# Designing a minibinder for UPF0102 protein HY074_12455

An arginine stands on a helix at one side of this site, offering both a positive charge and a long stalk to lean against. Nearby lie a phenylalanine, short strands and their loops. The target is UPF0102 protein HY074_12455 from a Deltaproteobacteria bacterium, and the binder has 66 residues. Every structure and binding verdict here is computed, not measured.

Target sequence: MEKKPDLKPGPSTRERGLAAELLVRRHLVAGGFAFIESNFYWKGGELDLIFLDQAGVLVFVEVRSAADDSAWLRYTVSGAKQRRLINTALRYRMIRDFARRLPYRFDMAWVEGTRVEHWKNVLMT

Starting binder: MPSFVENEEEFYKFLDELAVPIVRSLRRYAKRSGDPDMTEEDIQEIAADILAQQIEAYYEEQEEEQ

Structure prediction before any mutation:
């Protein structure tokens, strides 16, 4: 198993990322999603949050925040990032037997302060 | 199992509360899709696996807070 890349960024960056993920999780659970797990890692890729929606769809949610300082990044996922998300999700579905049996999609959540914006189907898989 | 649950009755209630929305969502999918792989037995297996992941995530959160 490949070790994760150096995970010692400044504590404020990781702490802000975890806080944003918690806000998104609370938002989606309040909206009727069932939380499954967070921070699944494989070969340099990560799935931030993983849910089951009310229609039985497995939802991989990428969390973005204003702390990233770029509204431009809010609306884009680079080709390299897309490939990593797709590959990591394929691995997740191989490891979690239930995940192979369900339809799935990728969503994004934008966090600004305490406000969460949820965008569905941001990758067409 | 959660560290704060020592009573079997409370544990089964905790599992039921976690499982209800999962099973409901899977049944909706099964009805909508007509998927032959989504029998009631399959739904129960999938729900049990998802519940197991939820419980692992819950324990991991408790460890991080400590």
């Amino acid at each position: 198993m490949e070790k994760k890349p150096d995970l010692k960024p400044g504590p404020s960056t990781r702490e802000r990322g975890l806080a944003a993920e918690l806000l998104v999780r609370r938002h989606l659970v309040a909206g009727g999603f069932a939380f499954i797990e967070s921070n699944f890692y494989w070969k340099g890729g990560e799935l931030d949050l993983i849910f089951l929606d009310q229609a039985g769809v497995l939802v991989f949610v990428e969390v973005r925040s204003a702390a990233d300082d770029s509204a431009w990044l809010r609306y884009t996922v680079s080709g390299a990032k897309q490939r990593r998300l797709i590959n990591t999700a394929l691995r997740y579905r191989m490891i979690r037997d239930f995940a192979r049996r369900l339809p799935y999609r990728f969503d994004m959540a934008w966090v600004e302060g305490t406000r969460v914006e949820h965008w569905k189907n941001v990758l067409m898989t | 199992m959660p560290s704060f649950v020592e009573n079997e009755e409370e544990f089964y209630k905790f599992l039921d509360e976690l499982a209800v929305p999962i099973v409901r969502s899977l049944r909706r999918y099964a009805k909508r899709s007509g998927d032959p792989d989504m029998t009631e037995e399959d739904i129960q297996e999938i729900a049990a696996d998802i519940l197991a992941q939820q419980i692992e995530a819950y324990y991991e959160e408790q460890e991080e807070e400590q």

Each round makes replacements in the binder and compares the result with the reference, the best design so far.

## Round 1: Q54L

What is the verdict on Q54L: a help, a hindrance, or neither? A predicted hindrance. The binder's Q54, on helix 2, hydrogen-bonds to the backbone of target F35 and rests against F35 and I36. Leucine cannot make that bond, which may be why the variant has no reliable pose.

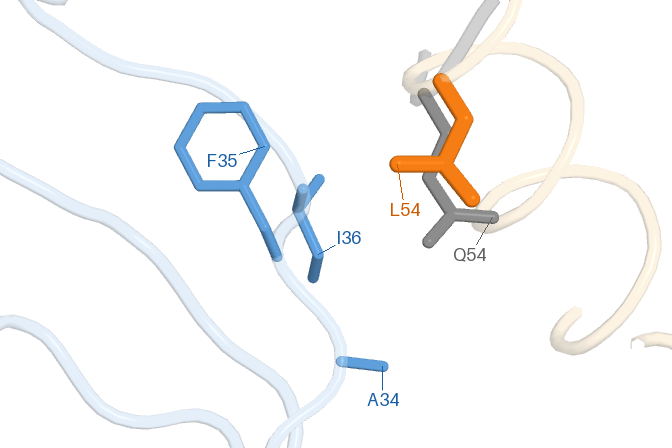
Q54L, overlaid on the reference pose near target A34, F35 and I36, with the old side chain gray, the new one orange and target residues blue. Each close-up shows one of several predicted models, with close polar atoms joined by dashes; the text counts only contacts that most of the models share.

## Round 2: P21T

If I introduce P21T, does binding go down? No, it is predicted to hold about steady. Proline on helix 1 has no lasting contact, whereas threonine reaches target A34. The pose shifts, bringing binder L18 to A34 but breaking binder E61's salt bridge with target R25, among other exchanges. These seem to cancel, and the reference stays.

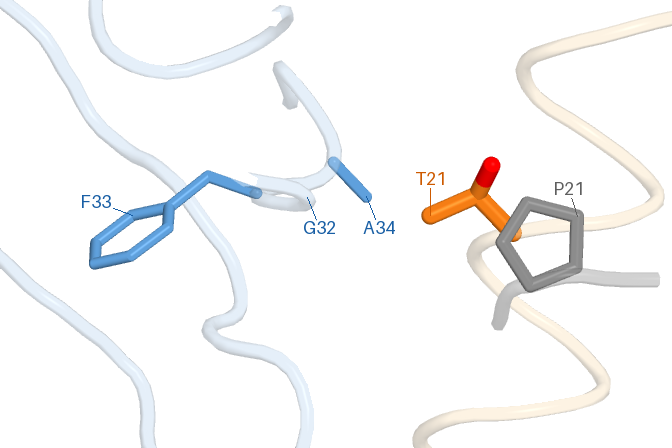
P21T beside target G32, F33 and A34.

## Round 3: S3E

Is S3E a gain-of-affinity replacement? Yes, predicted affinity improves. Neither residue at this loop position steadily touches the target, and binder L26 loses touch with target L52, so the contacts do not explain the gain. S3E joins the reference.

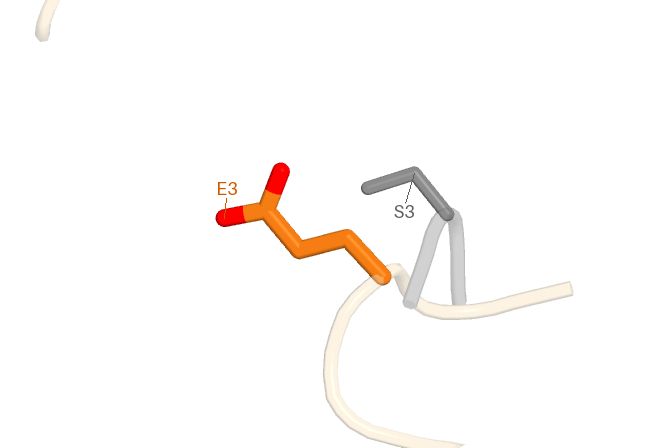
S3E, with no target residue near enough to draw.

## Round 4: Q53I

Does Q53I help, hinder, or do neither? It helps greatly, by prediction. The glutamine on helix 2 lies against target I36, E37, R96 and F98, hydrogen-bonding to E37 and R96. Isoleucine gives up those bonds but keeps the same neighbours, and probably suits the greasy I36 and F98 better. On helix 1, binder L26, Y29 and R32 also pick up target L52, L102 and A55, respectively. Q53I is carried forward.

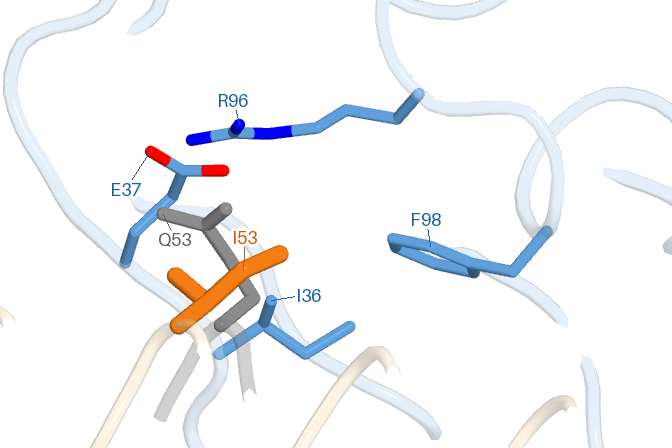
Q53I among target I36, E37, R96 and F98.

## Round 5: I22A and V23R

Does binding fall if I introduce I22A and V23R? Yes, it is expected to drop. On helix 1, position 22 only grazes target A34 and L52 before and after, and position 23 has no steady contact either way. Binder R32 leaves target A55. Lost hydrophobic bulk may matter, but neither replacement can be singled out.

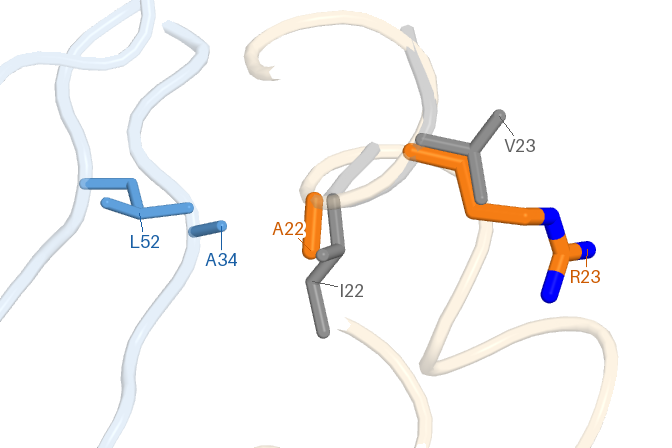
I22A and V23R, shown with target A34 and L52.

## Round 6: I50Y

Does I50Y gain affinity? No, predicted affinity falls sharply. The isoleucine on helix 2 nestles against target I36 and F98, and with tyrosine no trustworthy pose emerges. This spot seems to need a close hydrophobic fit that a large ring cannot provide.

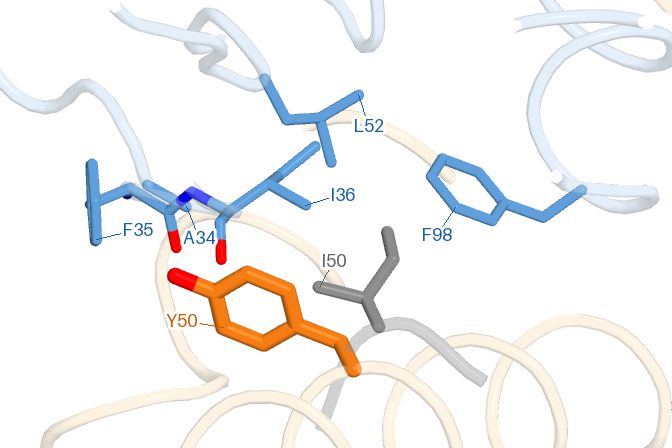
I50Y, overlaid on the reference pose near target A34, F35, I36, L52 and F98.

## Round 7: Y29A

Is Y29A a help, a hindrance, or neither? A major hindrance in the prediction. The tyrosine on helix 1 covers target L102 and P103, while alanine merely brushes A55 and G56. Binder S25 and R28 also lose their hydrogen bonds to the backbone of target Q54, despite a new salt bridge between binder E45 and target R101. The ring probably steadies this end of the helix.

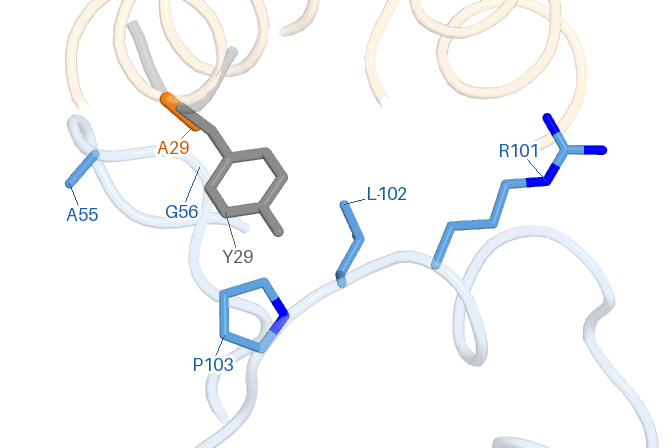
Y29A with target A55, G56, R101, L102 and P103.

## Round 8: Q54V

With Q54V, does binding go down? Yes, modelled binding drops steeply. The binder's glutamine now hydrogen-bonds to the backbone of both target F35 and I36, and valine leaves the pose uncertain. As with leucine, a nonpolar side chain probably strands those backbone groups without a partner.

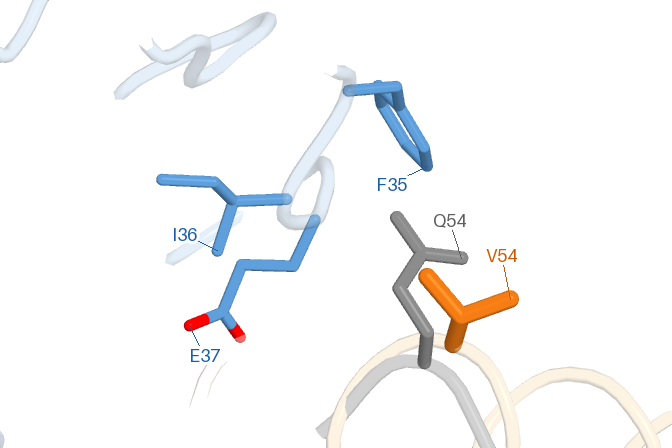
Q54V, overlaid on the reference pose near target F35, I36 and E37.

## Round 9: R28K and I50S

Do R28K and I50S together raise affinity? No, they greatly reduce predicted affinity. Binder R28 bonds to the backbone of target Q54, and binder I50 sits against target I36 and F98. The variant has no dependable pose. Serine plausibly underfills a greasy spot, but lysine's different reach could also contribute.

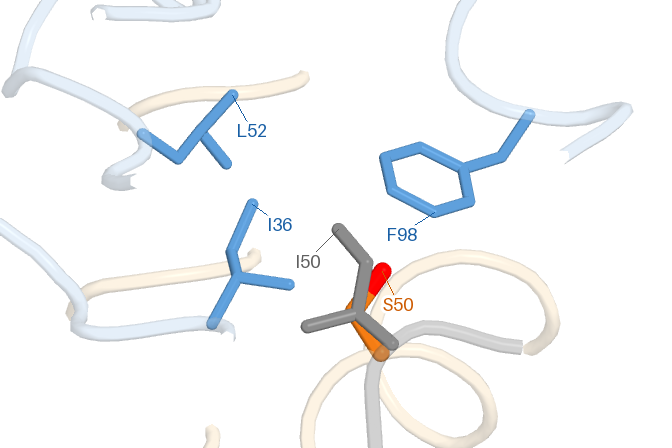
I50S, overlaid on the reference pose near target I36, L52 and F98.

## Round 10: I46K and Q54L

What is the verdict on I46K with Q54L? A severe predicted hindrance. Binder I46, on helix 2, leans on target F98 and R101, so lysine would bring a positive charge near an arginine. Leucine again removes the amide that bonds to target F35 and I36. No convincing pose results, and since Q54L already hurts alone in round 1, lysine's share is unclear.

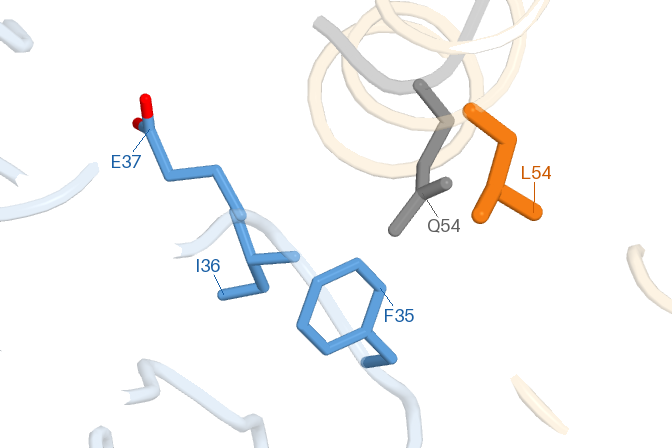
Q54L, overlaid on the reference pose near target F35, I36 and E37.

## Round 11: Y29S

If I introduce Y29S, does binding weaken? Yes, computed binding drops a long way. Serine touches target G56 instead of L102 and P103, and binder R32 slips off target A55. Both small replacements fare badly, suggesting that a hydroxyl is no substitute for the ring's broad surface.

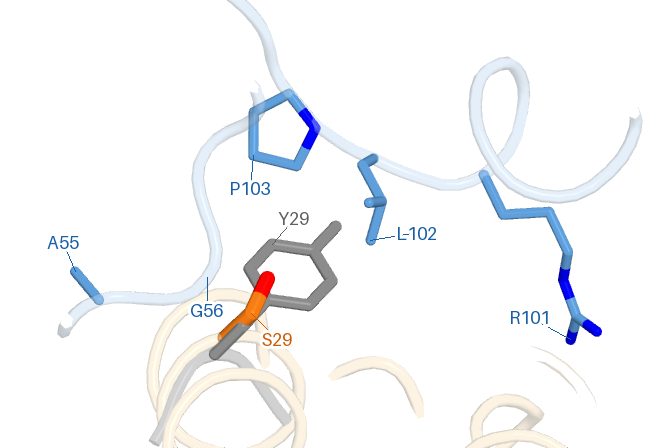
Y29S with target A55, G56, R101, L102 and P103.

## Round 12: M38Q

Is M38Q a gain-of-affinity replacement? No, predicted affinity is much lower. The methionine, in the loop between the helices, skims target R101 and L102; glutamine skims only R101. Binder D37 loses its backbone hydrogen bond to R101 and binder D42 stops resting on it, although E45 gains a salt bridge there. Methionine may hold the loop in shape.

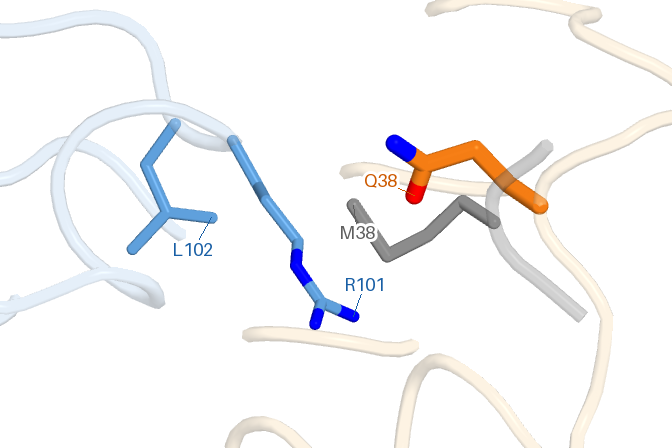
M38Q near target R101 and L102.

## Round 13: P21T and I22L

Do P21T and I22L help, hinder, or do neither? They are predicted to help. Threonine again reaches target A34, and leucine settles against target A34 and L52, which isoleucine only grazes. Binder L18 also meets A34, while binder I53 loses target I36. P21T alone is neutral on an earlier reference, hinting that leucine's shape or the pairing matters. Both are carried forward.

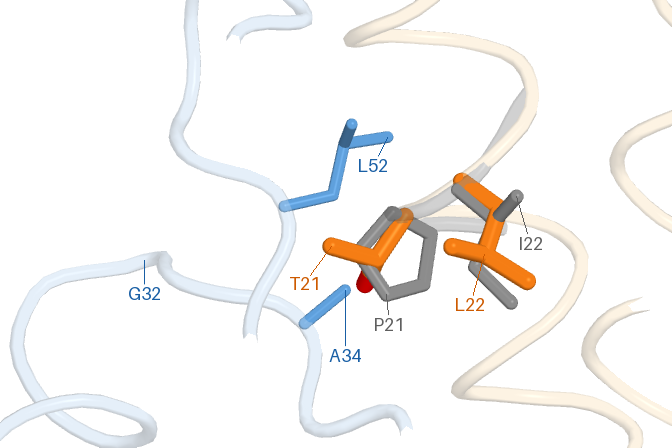
P21T and I22L beside target G32, A34 and L52.

## Round 14: R32L

Does binding go down with R32L? Yes, it is predicted to fall heavily. The arginine on helix 1 lies along target A55 and hydrogen-bonds to its backbone; leucine hardly reaches it. Binder S25 and R28 also lose their bonds to target Q54. This target loop appears to favor hydrogen-bond donors.

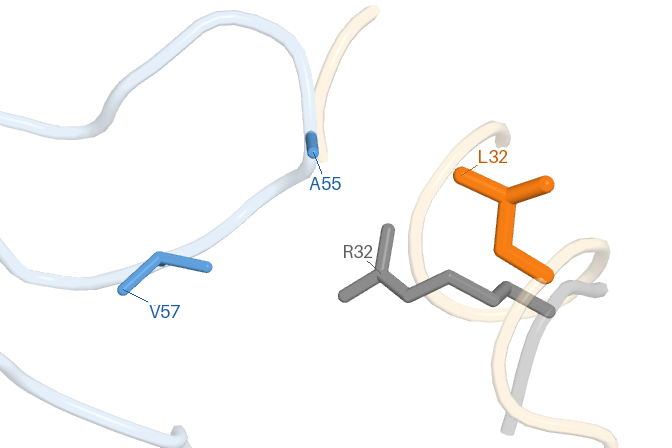
R32L near target A55 and V57.

## Round 15: D37R

Does D37R improve affinity? No, expected affinity is far lower. The loop aspartate only lightly touches target R101, arginine makes no steady contact, and binder D42 no longer rests on R101. Charge repulsion or a disturbed loop could be responsible.

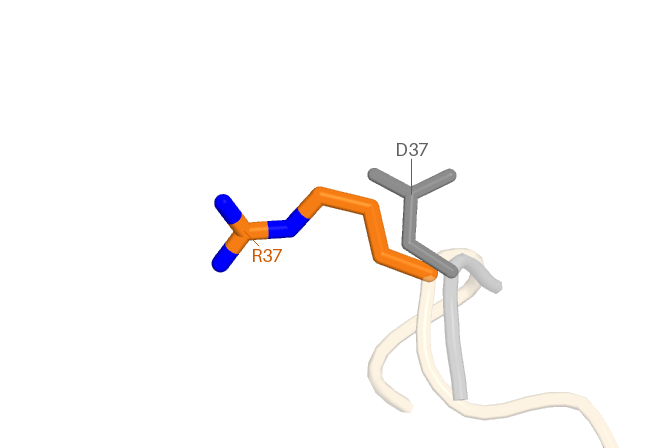
D37R, with no target residue near enough to draw.

## Round 16: L18A

Is L18A a help, a hindrance, or neither? A large predicted hindrance. The leucine on helix 1 meets target A34, and alanine falls short. Binder Q54 also loses its packing against target F35 and its bond to I36, so leucine may brace helix 2 as well.

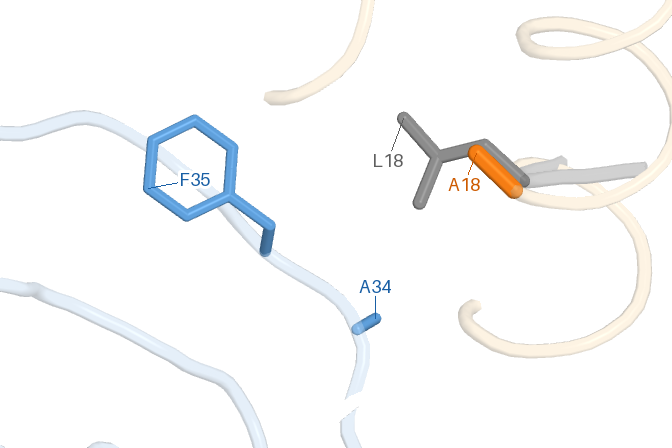
L18A near target A34 and F35.

## Round 17: E45D

If I introduce E45D, does binding drop? Yes, in the prediction it does. The glutamate on helix 2 forms a salt bridge with target R101 in this reference, while aspartate makes no steady contact. The charge is the same, so shorter reach is the likely cause.

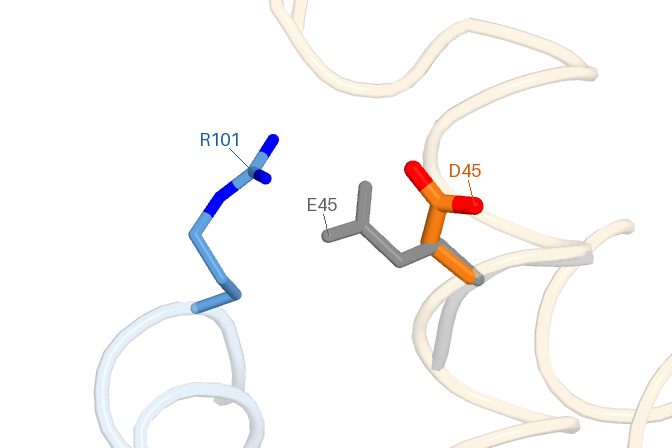
E45D near target R101.

## Round 18: Q54N

Is Q54N a gain-of-affinity replacement? Yes, predicted affinity improves. Asparagine keeps the hydrogen bonds to the backbone of target F35 and I36, though it no longer lies against F35. Binder I53 regains target I36 and binder F4 meets target R25, while binder I46 leaves target R101. Unlike leucine and valine, asparagine retains an amide, and its shorter length may let the helix sit better. Q54N is kept.

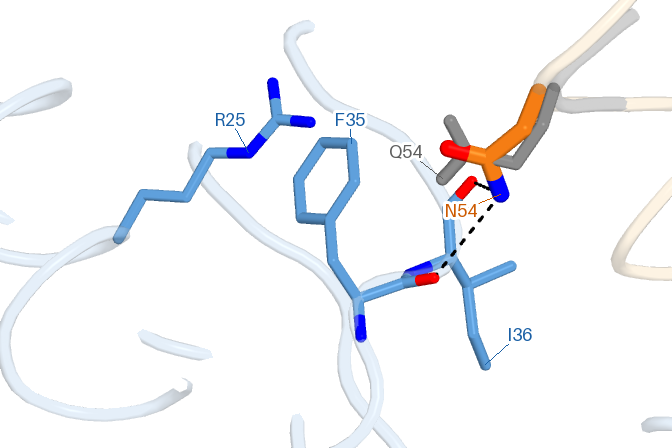
Q54N with target R25, F35 and I36.

## What does this target want from a binder?

The best design carries S3E, P21T, I22L, Q53I and Q54N. It is predicted to bind far better than the start, with a confidently modelled interface.

Final binder: MPEFVENEEEFYKFLDELAVTLVRSLRRYAKRSGDPDMTEEDIQEIAADILAINIEAYYEEQEEEQ

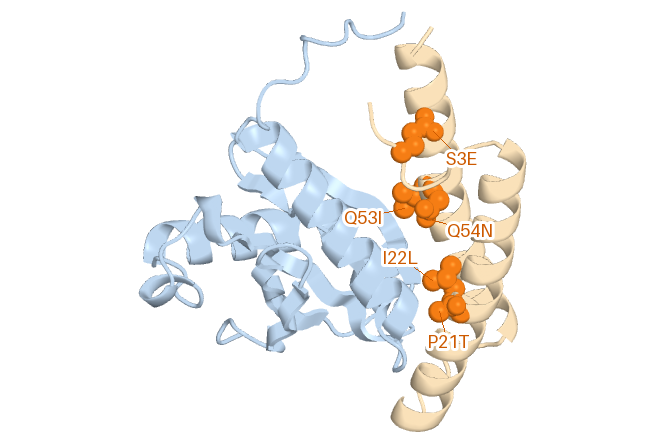
The final complex, with the target pale blue, the binder pale orange and side chains that differ from the start as orange spheres.

The predictions favor well-fitted hydrophobic side chains at the centre: binder I50 and I53 against target I36 and F98, and binder L18 and L22, alongside T21, around target A34. They also favor a broad ring at binder position 29 over target L102 and P103.

Where the target offers backbone, they favor polar partners: an amide at binder position 54, best as asparagine, for target F35 and I36, and binder S25, R28 and R32 for the target's D53 to A55 stretch. Near target R101, they favor keeping the binder's acidic D37, D42 and E45, together with M38.

They disfavor nonpolar replacements at binder positions 32 and 54, small side chains at 18 and 29, a bulky ring at 50, a positive charge at 37 and a shortened acid at 45.